Fitting a minibinder to an actinomycete cysteine methyltransferase

This site on a cysteine methyltransferase from Actinomycetes poses a mixed chemical problem. Acidic side chains cluster on one side, arginines lie around the edges, and between them is a partly hydrophobic, glycine-rich stretch with exposed backbone. The structures and binding changes described here are computed predictions, not measurements.

Target: MERVREPDEFAERVLDLVERIPPGMVMSYGDVAEYLGEGGPRQVGRVMSLWGGGVPWWRVIRADGSAPPGHEARARAHWREEGTALRGDRVDMRHARWPGP

Starting binder, 81 residues: MESEEERRRRRERRRERMKELLRELIEEYGFDDAEEFYEAFRRDPERFDYAPLGSFQGQKKPLRAIILDLLEDLIEEERRR

In silico complex, binder last:
């Protein structure tokens, strides 16, 4: 049986980018894929679901400004701490969206 | 261009952050060490809330493998003490 030990090359590129998102800014899963020119939002989401604990995962969100399901309270706590622009219970994407490095 | 050493250091840094989250989880659940937690987690991974490490919708089995791999590192570190 083959063990999962390390992120692959694509996952590394995703994680590298996510670490560079400034506090108070966010990218959608699709934004990440578009910046990298590789994969799509689902593939980015898979990387985050497996390896996100090592990066500021709350800065990668759904396109509508919402947190990943099951992480809403934790994400909101981080957003408040970082001063992320909010609109209701969601990130205000017009103001908080980071275009990339 | 980034060197292989720089890439290796980045991978190691992220892994160390994930291991630190695991150490915190082990402590919060009241286990004595990583080996004790490993055995409990292996028997019933659903008992624990490991959301800080990851797992969005339907990724539980691959994440479980990663957590077990991280725990093996922690156990080895403990044995070197």

The binder starts with helix 1 against the target's acidic E12, D16 and E19, a long loop running past target S49, H71 and R74, and helix 3 on target L50 and W51. Mutations always refer to the binder, and each variant is made from the running best.

The S55G and Q59H change seems to help predicted binding. Both sit in the loop. S55 has a backbone hydrogen bond to target H71, whereas G55 bonds to target S49, and binder A51 picks up H71. H59 lies against target R46 and S49, as the glutamine does. Glycine's flexibility may let the loop settle, though neither mutation is tested alone. This becomes the running best.

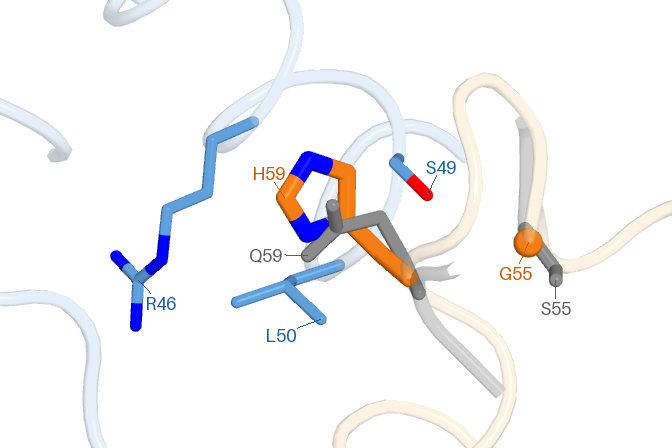
S55G and Q59H near target R46, S49 and L50, with old side chains gray, new ones orange and target residues blue. In every panel, a dashed line is a polar contact in that particular model; some don't hold up in repeat predictions, and the text doesn't count them.

R15H with L68F is likely, relative to the running best, very detrimental to binding. In helix 1, R15 hydrogen-bonds to the backbone of target R5, and the shorter histidine keeps no steady contact. Position 68 in helix 3 has none with either side chain. The lost bond may matter, but phenylalanine could also disturb the binder's own packing.

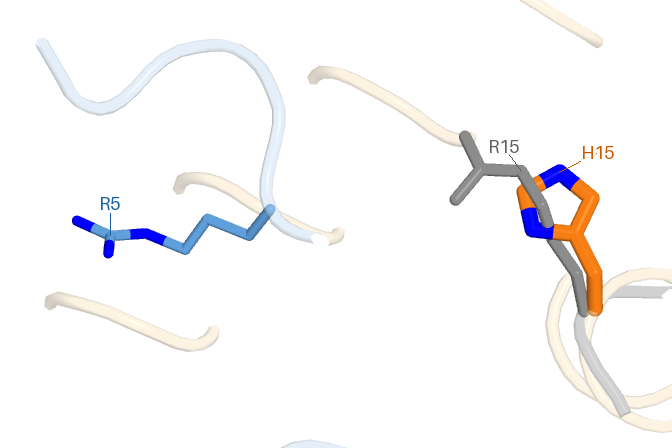
R15H beside target R5.

The A65E variant is predicted to be neither stronger nor weaker. Alanine in helix 3 makes no lasting contact, while glutamate forms a salt bridge with target R3. An exposed ion pair may barely repay the cost of shedding water. A65 stays.

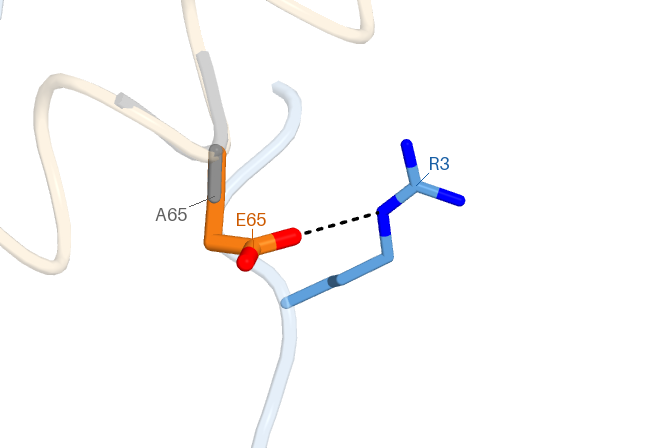
A65E beside target R3.

If L21D and Q57W are applied, binding is expected to fall sharply. L21 in helix 1 rests on target G53, and Q57 in the loop on target G45. The aspartate only grazes G53, the tryptophan only grazes target S49, and the binder shifts, losing the salt bridge from its D49 to target R74. Either charge against a glycine surface or bulk in the loop could be responsible.

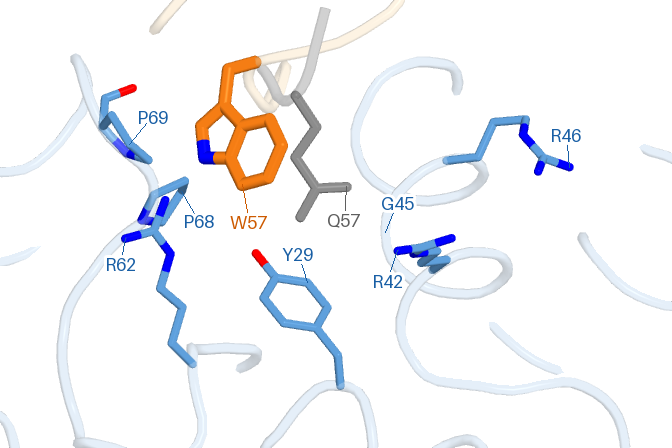
Q57W among target Y29, G45, R46, P68 and P69.

For predicted binding, P52Y is very harmful. The loop proline sits against target R74, and tyrosine touches both R74 and H71. However, binder D49 loses its salt bridge and binder A51 loses its hold on H71. Proline's rigid ring probably keeps these neighbors in position.

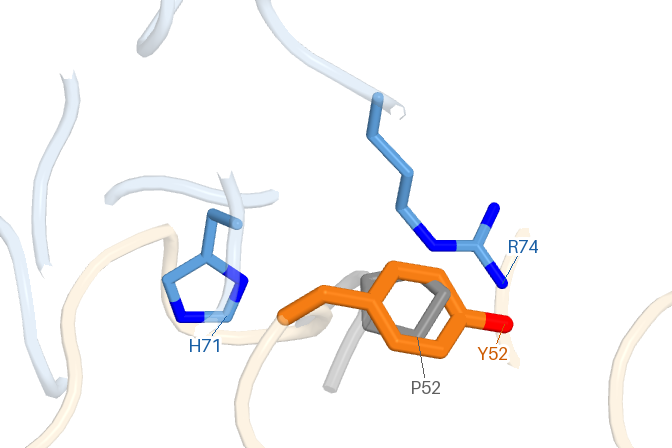
P52Y with target H71 and R74.

If we introduce R14N and H59Y, we expect much looser binding. R14 in helix 1 pairs with target E12, D16 and E19 and lies against L15 and V55, while binder H59 meets target R46 and S49. The variant has no reliable modelled placement, so its contacts cannot be read. Removing a charge from the acidic cluster is a plausible cause, but the tyrosine may contribute.

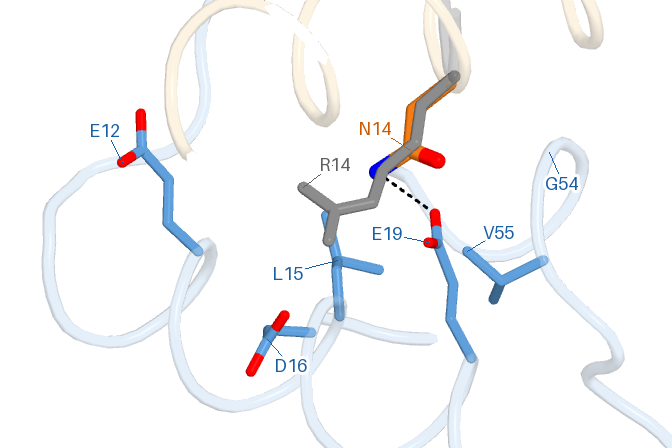
R14N facing target E12, L15, D16 and E19.

The D49H change seems to hurt in the prediction. Histidine, usually neutral, gives up the loop's salt bridge to target R74 and finds no stable partner. The binder moves, and its G55 loses the backbone bond to target S49. Binder E28 now pairs with R74, apparently without making up the loss.

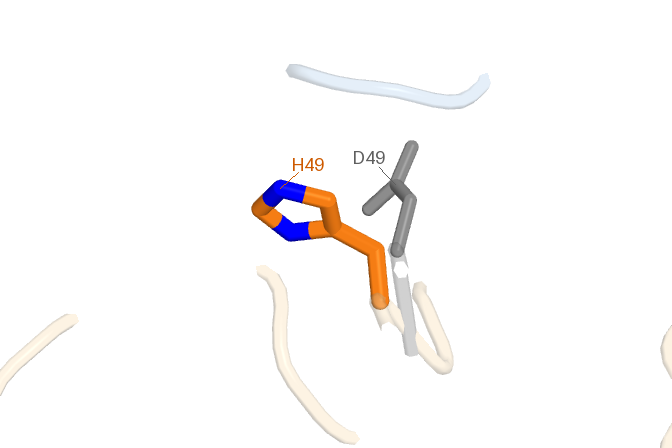
D49H with the old binder overlaid on the new pose and no target residue near enough to draw.

A51S is likely neutral for binding, relative to the running best. Serine keeps this loop position's backbone bond to target H71 and trades alanine's packing on H71 for a hydrogen bond to target R74. The exchange appears even, and A51 stays.

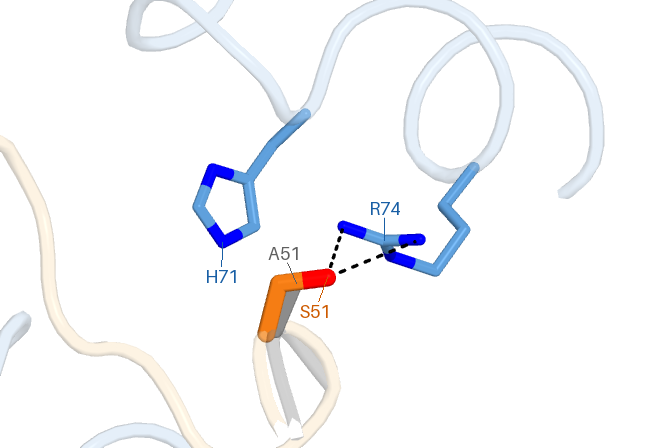
A51S with target H71 and R74.

The P62E variant is predicted to be the stronger binder. Like the proline, glutamate in helix 3 lies against target L50, but it adds a salt bridge to target R46. The loop also adjusts, with binder L53 bonding to the backbone of target G53 and binder F56 reaching target G52 and W57. Glutamate probably suits a spot that offers both a nonpolar surface and a positive charge. E62 is carried forward.

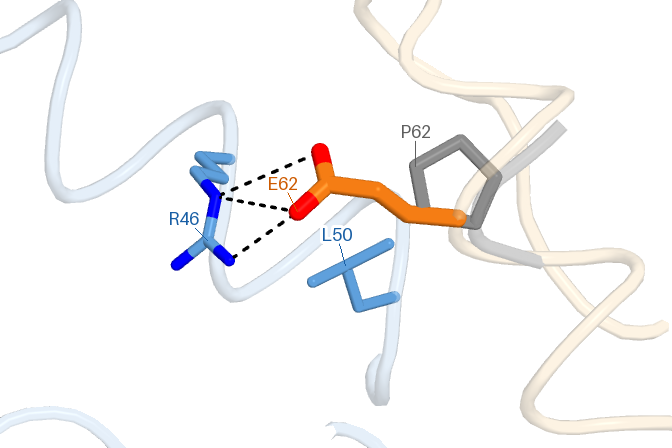
P62E with target R46 and L50.

If D49S and I66V are applied, binding is expected to go down. Serine in the loop loses the salt bridge to target R74. In helix 3, isoleucine touches target V4, L50 and W51, while the smaller valine reaches only W51. Given D49H, the missing charge is a suspect, but this pair cannot separate the effects.

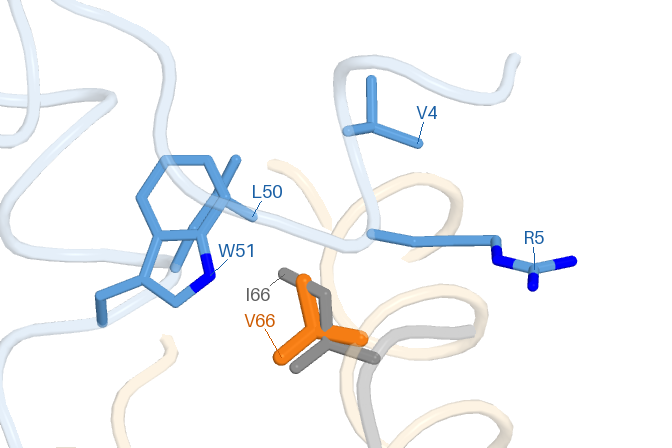
I66V with target V4, R5, L50 and W51.

For predicted binding, A51H is very harmful. Histidine keeps alanine's backbone bond and packing with target H71, but further along the loop, binder L53 loses its bond to target G53 and binder G54 its bond to H71. Since serine is tolerated, the likely trouble is a larger ring displacing the loop.

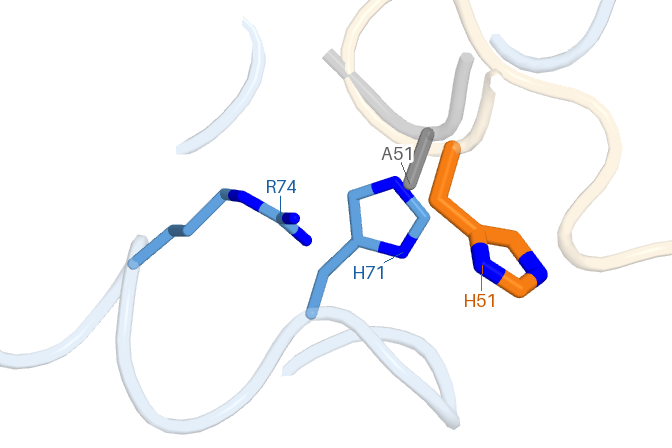
A51H with target H71 and R74.

If we introduce I66V alone, we expect tighter binding. Valine again keeps target W51 and lets go of V4 and L50, while binder M18 gains contact with target G54 and binder F56 with target G53. The smaller side chain may let the rest sit closer. V66 joins the running best, and the result points to D49S as the liability in the earlier pair.

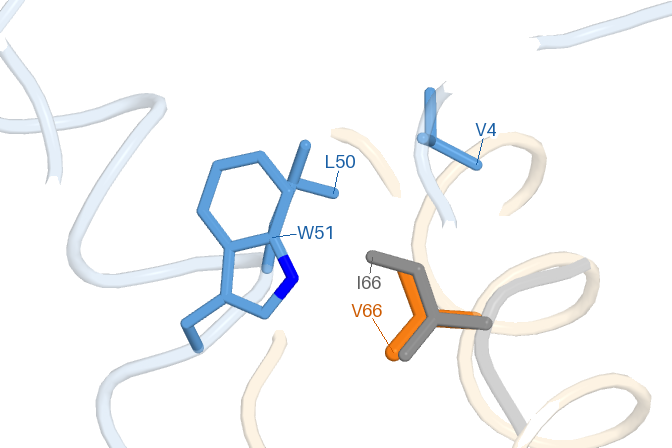
I66V with target V4, L50 and W51.

The E62I change seems to hurt predicted binding badly. Isoleucine keeps target L50 and adds V4, but cannot form the salt bridge to R46. The binder's loop also loses the links from D49 to target R74 and from A51 to target H71. With glutamate favored over both proline and isoleucine, charge looks more useful here than extra hydrophobic surface.

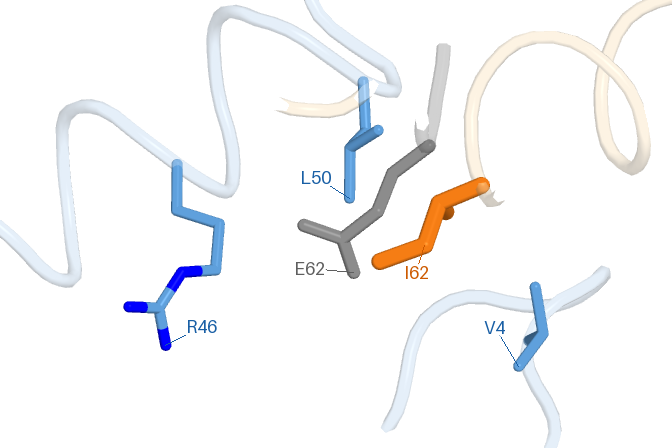
E62I with target V4, R46 and L50.

F56W with Q57F is likely detrimental to binding, relative to the running best. F56 nestles among target M48, G52, G53, W57, P68 and H71; tryptophan gains S49 but loses the glycines. Phenylalanine at 57 reaches target P68 and P69 but gives up glutamine's hydrogen bonds to target Y29 and S49. Backbone bonds from binder L53 and G58 go too. Added bulk may distort the loop, though the blame cannot be divided.

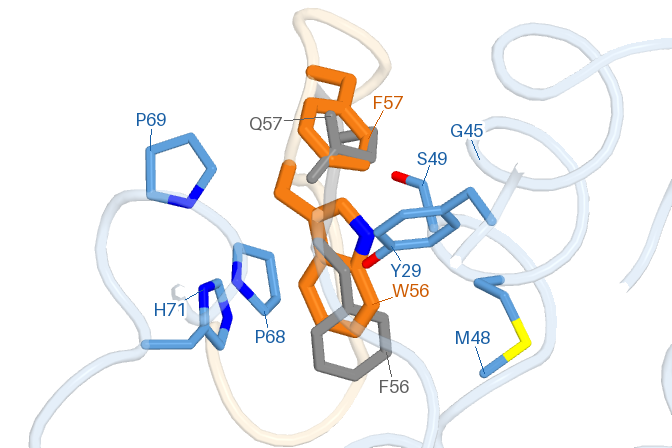
F56W and Q57F among target Y29, M48, S49, P68, P69 and H71.

The P52Y variant, now built from the updated running best, is predicted to be much the weaker binder. Tyrosine touches target R74 as proline does, yet binder D49 again loses its salt bridge and binder A51 no longer rests on target H71. The repeat supports a role for proline in shaping the loop.

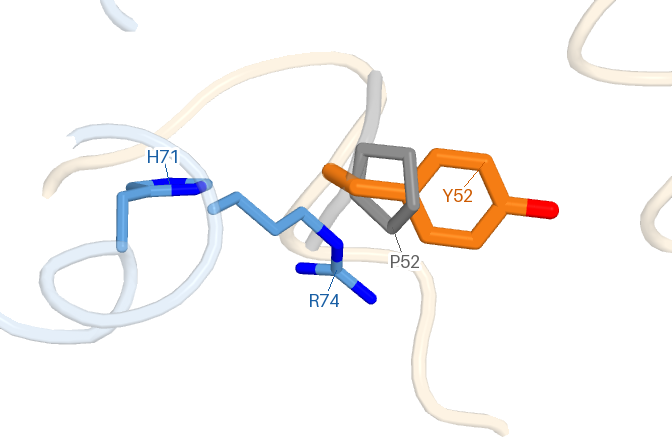
P52Y beside target H71 and R74.

If D49G is applied, binding is expected to drop steeply. The salt bridge to target R74 disappears, along with the backbone bonds from binder L53 and G55 to target G53 and S49. Binder E28 again pairs with R74 without rescuing the design. Every replacement tried at 49 removes the charge, and glycine may also slacken the loop.

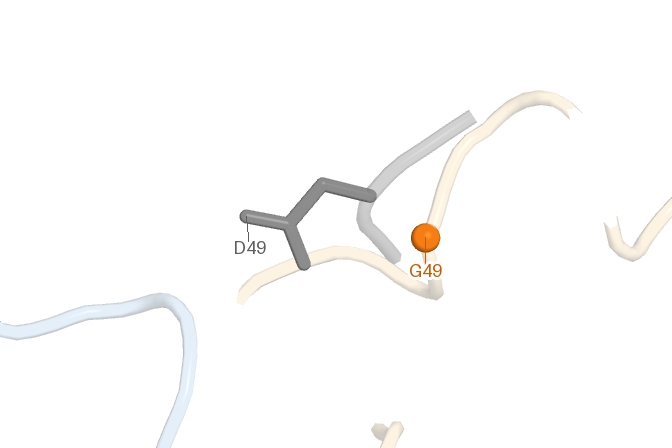
D49G with the old binder superimposed on the new pose and no target residue close enough to show.

The best design overall carries S55G, Q59H, P62E and I66V. It is predicted to bind far better than the start, with a confidently modelled interface.

Final binder: MESEEERRRRRERRRERMKELLRELIEEYGFDDAEEFYEAFRRDPERFDYAPLGGFQGHKKELRAVILDLLEDLIEEERRR

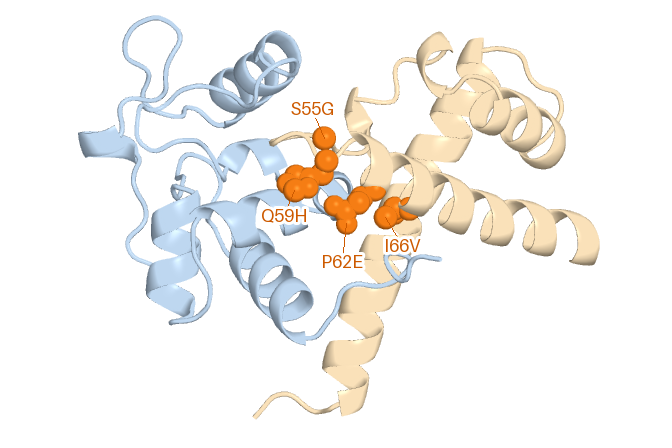
The whole final complex, with the target pale blue, the binder pale orange and side chains that differ from the start as orange spheres.

For this target, the predictions favor a closely fitted loop flanked by complementary charges. The clearest preferences are binder D49 against target R74, glutamate at 62 between target R46 and L50, proline at 52, a small residue at 51, and valine over isoleucine at 66 against target W51. Binder R10, R14 and R17 meet the acidic cluster, M18 and L21 cover the glycine-rich stretch, G55 bonds to target S49, F56 fills a largely nonpolar hollow, Q57 bonds to target Y29, and H59 rests on target R46. These are worth keeping, although none is tested by a single mutation.

The predictions argue against removing the acids at 49 or 62, putting rings such as histidine at 51 or tyrosine at 52, or enlarging 56 and 57 together. A new contact is not enough by itself, and the ones that accompany predicted gains leave the loop well seated against the target.